The target is a DUF6262 family protein from Actinomycetes.

Target sequence: MAEAAQQRRLGCVERVQAALEGLERGGGPVTVAGVAARAGVSRTFLYDDAQAPLLARLRDLASKQPATGRPALPDKQRITTKSHETVVRALRDANRKLNEENERLRNELAVALRQLRDLHRGIPAPRG

Starting binder: SEEEAFVLAQEISDLEYEYMLDNPDKFSKEGIAAYDEKAKRAYLAESLEGFLNLNPDDYRKPA

Folding the sequences together gives this model.
Amino acid sequence: MAEAAQQRRLGCVERVQAALEGLERGGGPVTVAGVAARAGVSRTFLYDDAQAPLLARLRDLASKQPATGRPALPDKQRITTKSHETVVRALRDANRKLNEENERLRNELAVALRQLRDLHRGIPAPRG
Amino acid sequence: SEEEAFVLAQEISDLEYEYMLDNPDKFSKEGIAAYDEKAKRAYLAESLEGFLNLNPDDYRKPA
Repeated sequence: MAEAAQQRRLGCVERVQAALEGLERGGGPVTVAGVAARAGVSRTFLYDDAQAPLLARLRDLASKQPATGRPALPDKQRITTKSHETVVRALRDANRKLNEENERLRNELAVALRQLRDLHRGIPAPRG
Repeated sequence: SEEEAFVLAQEISDLEYEYMLDNPDKFSKEGIAAYDEKAKRAYLAESLEGFLNLNPDDYRKPA
């Protein structure tokens, strides 16, 4: 029984390692959420102390990603329980506001296009 | 950009997941697993909206 669990763990480790190699080679973003999904494992598996070396490699690869201009996430070493809640809420609110703004702009564009059609404003020919 | 927002949403989800794991008095293992399954679906579907609709508060234990 313990052997079967160990074999499943080793299979999960191999899949995580393959996912990390693929992301390293492809240069895509490296997050725990993404690696877990690609490897078909739970995030709890990756956060378990038994997988600490895998998580450390994941975080090392994530630190090597090119800067994208997105808000920097705080260093986990600085986070207490209360600070963690506050930081996560702030980042979540910022991300949600950015998405809501994008949706609002798309909706405003859709309304404007509808209004243009109602005013007989179409895209002038050609109708290729 | 939406690609940057999608990556940021994943990173926020990692922090939210860590928070839930660190607070077992507020979140059951079943709730955490349900959260994680939704996040996995959002990732595989490349759905920013899927991540933005994830809220750890929806997975708290009842009072």

All structures and outcomes here come from computational prediction of the binding interface, not from measurement.

## Positions 13, 19 and 54

The first variant is S13→V + Y19→D + L54→V. The binder's S13 hydrogen-bonds to target R43, Y19 lies against target H84 and E85, and the L54 backbone bonds to target R92. According to the model, the combination likely weakens binding greatly, and no reliable pose emerges. Valine lacks serine's hydroxyl, and aspartate may be repelled by target E85.

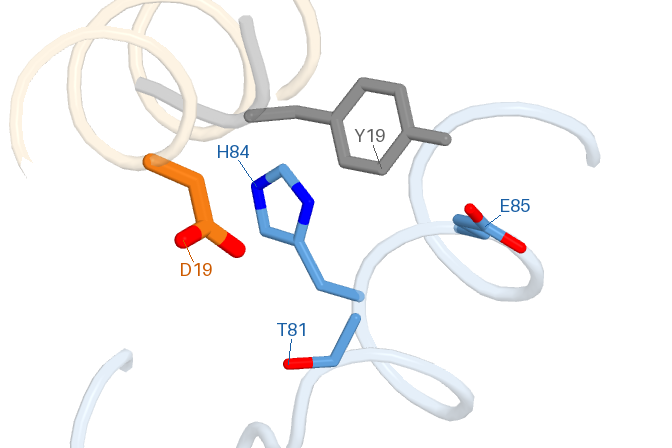
Y19→D near target T81, H84 and E85, with the old side chain gray, the new one orange and the target's residues blue. Only one of the repeated predictions is pictured each time, with dashes for its possible hydrogen bonds; only those that persist from model to model count as bonds in the text.

## Positions 23, 36 and 39

In N23→H + D36→N + A39→N, the binder's D36 has a salt bridge and a backbone contact with target R43, while the other two only graze the target. With these replacements, the binder is predicted to bind much less strongly and cannot be placed with confidence. Asparagine keeps aspartate's shape without its charge, so the missing salt bridge is a plausible cause.

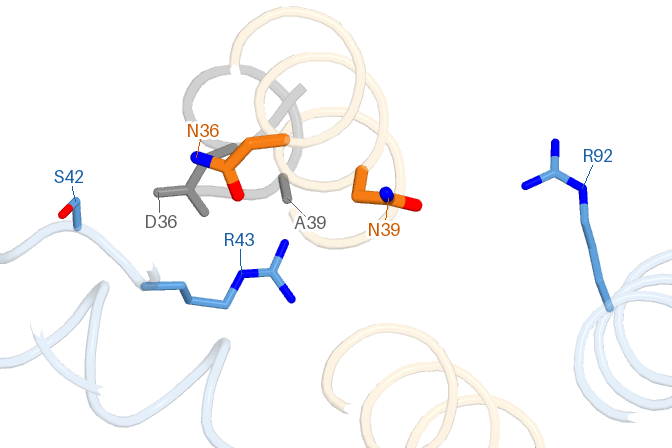
D36→N + A39→N with target S42, R43 and R92.

## Positions 18, 43 and 48

Next comes E18→R + Y43→K + L48→E. The binder's E18 bonds to target Y47 and R59, Y43 covers target G34, A37 and R38, and L48 brushes target N99. This set tends to worsen predicted binding and leaves the pose uncertain. Two new positive charges would face target arginines, which probably repel them.

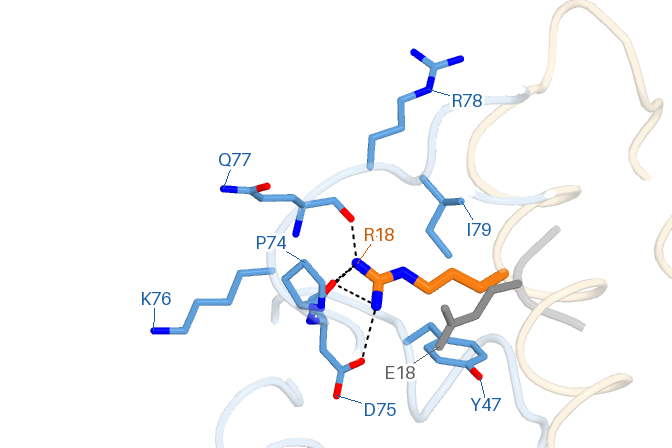
E18→R with target Y47 and residues P74 to I79.

## Positions 11 and 36

E11→Y + D36→Y replaces the binder acids paired with target R70 and R43, respectively. When it is modeled, the complex is strongly destabilized, with no dependable arrangement. Tyrosine can preserve neither salt bridge, and its bulk may add to the cost.

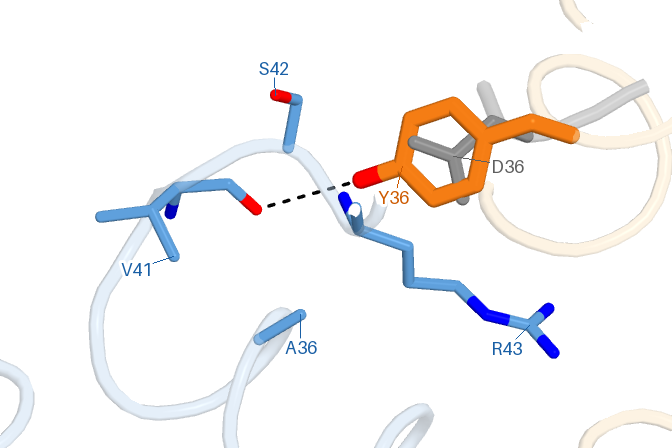
D36→Y with target A36, V41, S42 and R43.

## Positions 17, 19 and 52

In Y17→F + Y19→L + L52→A, the binder's Y17 nestles among target R43, T44 and Y47, hydrogen-bonding to T44. Y19 meets target H84 and E85, and L52 rests on target N95 and N99. The variant is a setback for predicted binding. The pose shifts: F17 keeps its packing without the hydrogen bonds, L19 moves to target V88, and A52 loses steady contact. Alanine may be too short to reach the target helix.

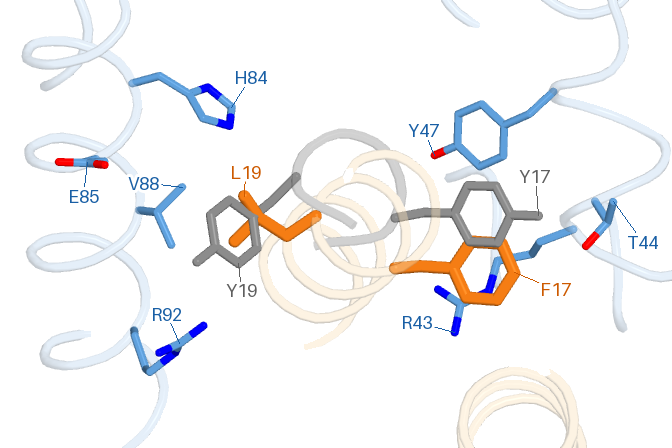
Y17→F + Y19→L with target R43, T44, Y47, H84, E85 and V88.

## Positions 15 and 16

L15→D + E16→D alters the binder leucine touching target L73 and the glutamate touching target V88 and R92. The model suggests that it sharply diminishes binding, and yields no trustworthy pose. D15 would put charge on a nonpolar contact, D16 may fall short of target R92, and aspartates generally weaken helices.

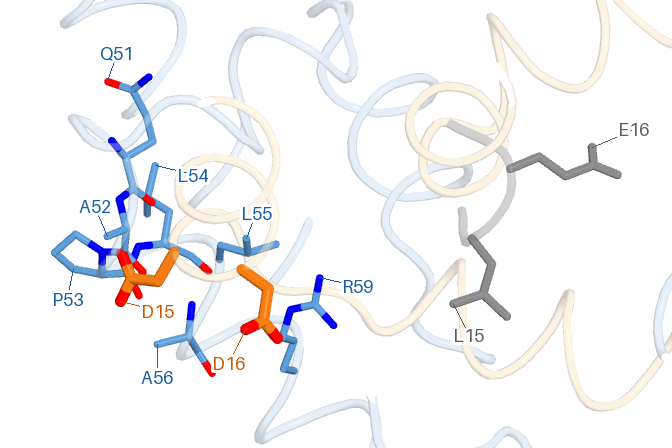
L15→D + E16→D, laid onto the earlier pose, with target Q51 to A56 and R59.

## Positions 7 and 18

In V7→Y + E18→F, the binder's V7 sits against target P29 and R70, and E18 bonds to target Y47 and R59. Bearing both rings, the binder is expected to bind far less strongly, and its position is unresolved. Phenylalanine cannot make E18's polar bonds, and tyrosine may crowd the valine's site.

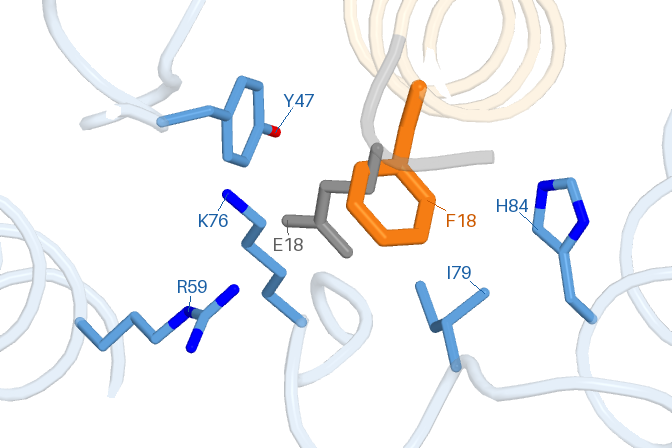
E18→F with target Y47, R59, K76, I79 and H84.

## Positions 17 and 19

Consider Y17→F + Y19→I, which replaces the binder tyrosines hydrogen-bonded to target T44 and E85. The pair tends to improve predicted binding and is carried forward in the best design so far. F17 still packs among target R43, T44 and Y47, and I19 touches target H84. Elsewhere, binder N23 gains a hydrogen bond to target T81, and binder L52 reaches target R96. The hydroxyls appear dispensable. Since the earlier F17 variant lost ground, its L19 or A52 was probably responsible.

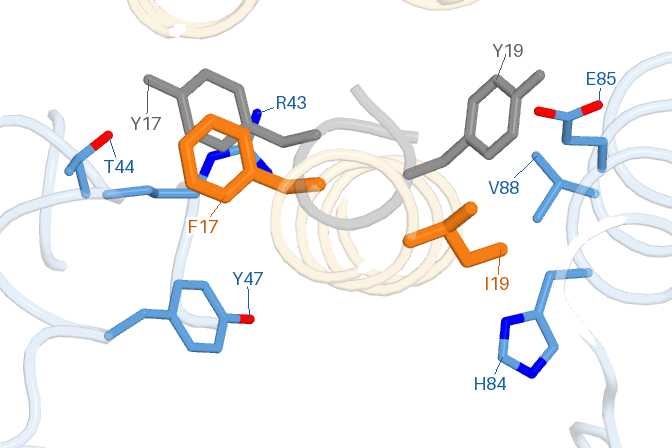
Y17→F + Y19→I with target R43, T44, Y47, H84, E85 and V88.

## Positions 36 and 60

D36→Y + R60→T replaces the binder's salt-bridge partners for target R43 and E85. In the model, the complex is much less stable than with the best design so far, and no clear pose forms. Both charge pairs are forfeited, and either loss could matter.

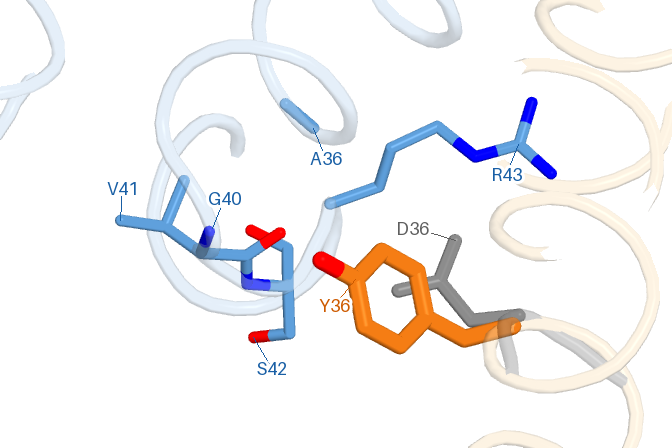
D36→Y, laid onto the earlier pose, with target A36 and G40 to R43.

## Positions 26, 36 and 44

In K26→R + D36→T + L44→V, the binder's K26 skims target T81, D36 holds target R43, and L44 lies on target A37. The result is a large predicted setback, without a credible pose. Asparagine, tyrosine and threonine at position 36 all accompany steep losses, suggesting that the charge matters, although none is tested alone.

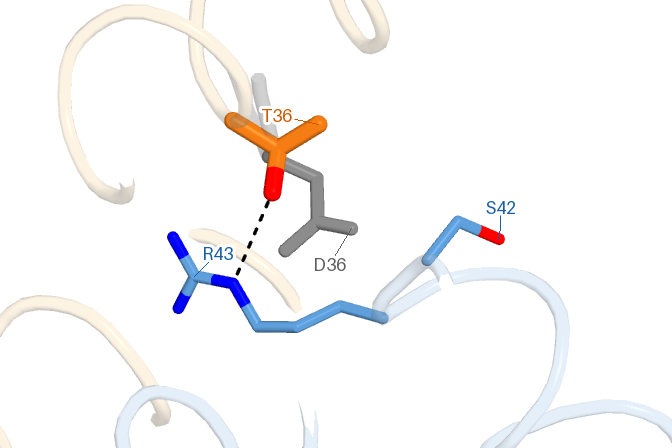
D36→T with target S42 and R43.

## Positions 17, 52 and 55

F17→Y + L52→S + N55→Y changes the binder's ring beside target T44, its leucine on target N95, R96 and N99, and a slight contact with target R92. By the model's account, this likely diminishes binding. Y17 regains its hydrogen bonds and Y55 packs against target R92, but S52 scarcely reaches the target, and binder R60 loses target E85. As with alanine, a small residue at 52 may give up useful packing.

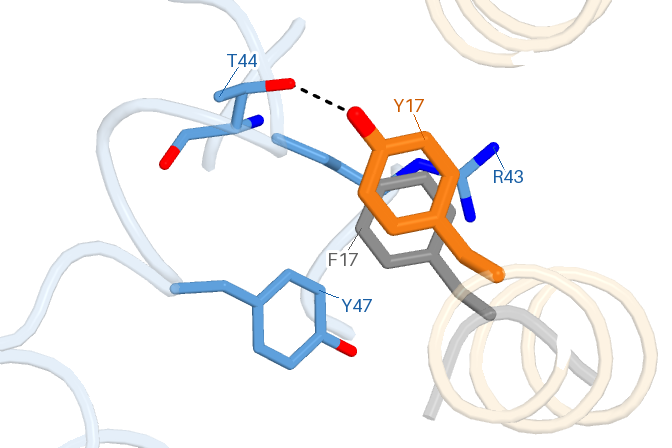
F17→Y with target R43, T44 and Y47.

## Positions 5, 14 and 52

In A5→S + D14→L + L52→Y, the binder's A5 grazes target N95, and L52 packs along the same helix. D14 hydrogen-bonds to the backbone of target V32 and A33 and pairs with target R43. So altered, the binder is predicted to bind far more weakly, with no settled pose. Aspartate suits the exposed backbone amides at the start of a helix; leucine would probably leave them unsatisfied.

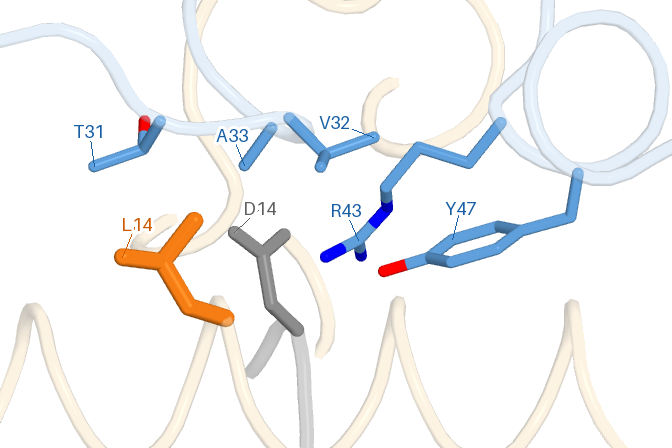
D14→L, laid onto the earlier pose, with target T31, V32, A33, R43 and Y47.

## Positions 7 and 16

Take V7→D + E16→Y, where the binder's V7 touches target P29 and E16 forms a salt bridge with target R92. This pair tends to worsen computed binding greatly. D7 stays on target P29, but Y16 bonds to target H84 and the pose shifts, separating binder E2 from target R106. Both E16 replacements accompany large losses, so its charge and reach may help position the binder.

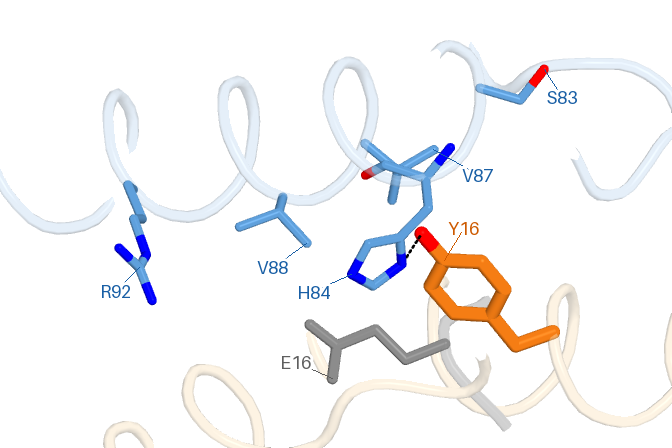
E16→Y with target S83, H84, V87, V88 and R92.

## Positions 4, 35 and 38

In E4→T + Y35→F + K38→A, the binder's E4 brushes target T68 and G69, Y35 hydrogen-bonds to target R92, and K38 has no lasting contact. When the variant is modeled, the complex is stabilized, and it becomes the best design so far. T4 and F35 only graze target T68 and R43, respectively, and A38 stays clear. These contacts do not explain the gain.

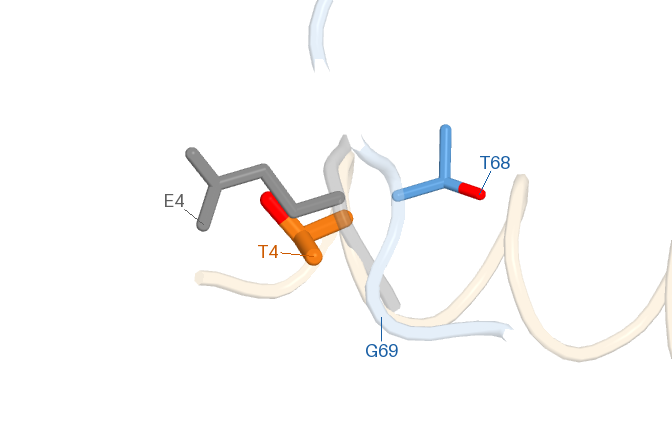
E4→T with target T68 and G69.

## Positions 1, 23 and 56

S1→R + N23→H + P56→E replaces binder residues in light contact with target N102, T81 and R92, respectively. Together they are a major setback for predicted binding. The pose shifts, R1 brushes target G26, H23 and E56 make no steady contact, and binder I12 leaves target N95. Such slight original contacts hardly account for so large a loss.

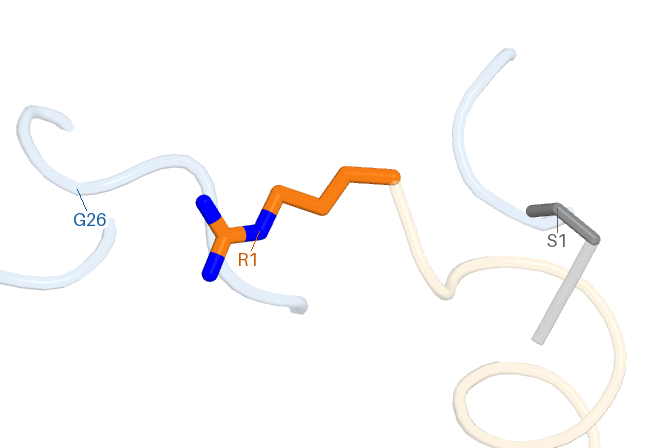
S1→R near target G26, with the old binder laid onto the new pose.

## Positions 17 and 48

In F17→E + L48→S, the binder's F17 packs among target R43, T44 and Y47, and L48 rests on target N99. The model indicates that this likely reduces binding. E17 gains a salt bridge to target R43 and a hydrogen bond to the target's T44 backbone, while S48 loses contact. Binder K40 and Y43 also lose packing. The new polar bonds apparently do not repay the lost nonpolar surface.

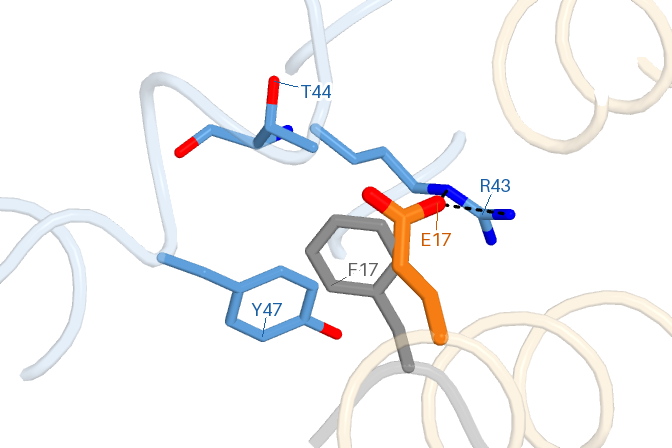
F17→E with target R43, T44 and Y47.

## What the target wants

The best design overall carries E4→T + Y17→F + Y19→I + Y35→F + K38→A. It is predicted to bind far better than the start, with a confidently modeled interface.

Final binder: SEETAFVLAQEISDLEFEIMLDNPDKFSKEGIAAFDEAAKRAYLAESLEGFLNLNPDDYRKPA

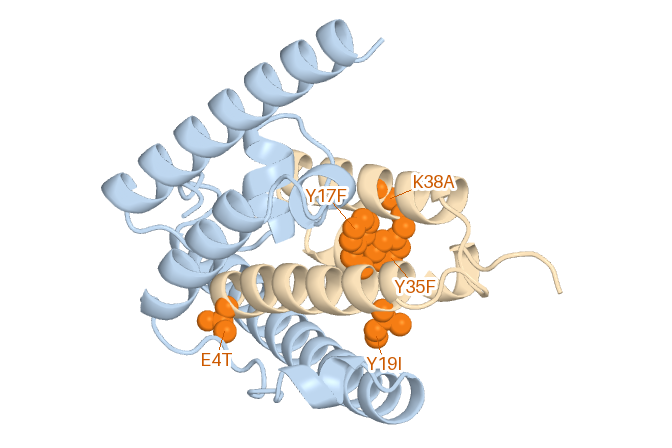
The final complex, with the target pale blue, the binder pale orange and the changed side chains as orange spheres.

Because replacements always come in groups, each positional preference is an inference. The predictions favor binder acids facing the target's arginines: D14 and D36 at R43, E16 at R92, and E18 at R59. Binder D14 also caps the target backbone at V32 and A33, while binder S13 adds a hydrogen bond to target R43.

Around these charges, the predictions favor nonpolar packing: a ring at binder position 17 against target R43, T44 and Y47, isoleucine at 19 against target H84 and V88, leucine at 15 against target V88, and leucines at 48 and 52 along target N95 and N99. Binder Y43 covers target G34, A37 and R38.

They disfavor neutralizing, shortening or reversing those acids, shrinking the leucines, and putting charge on the packing positions. An extra hydrogen bond or salt bridge does not by itself ensure better predicted binding.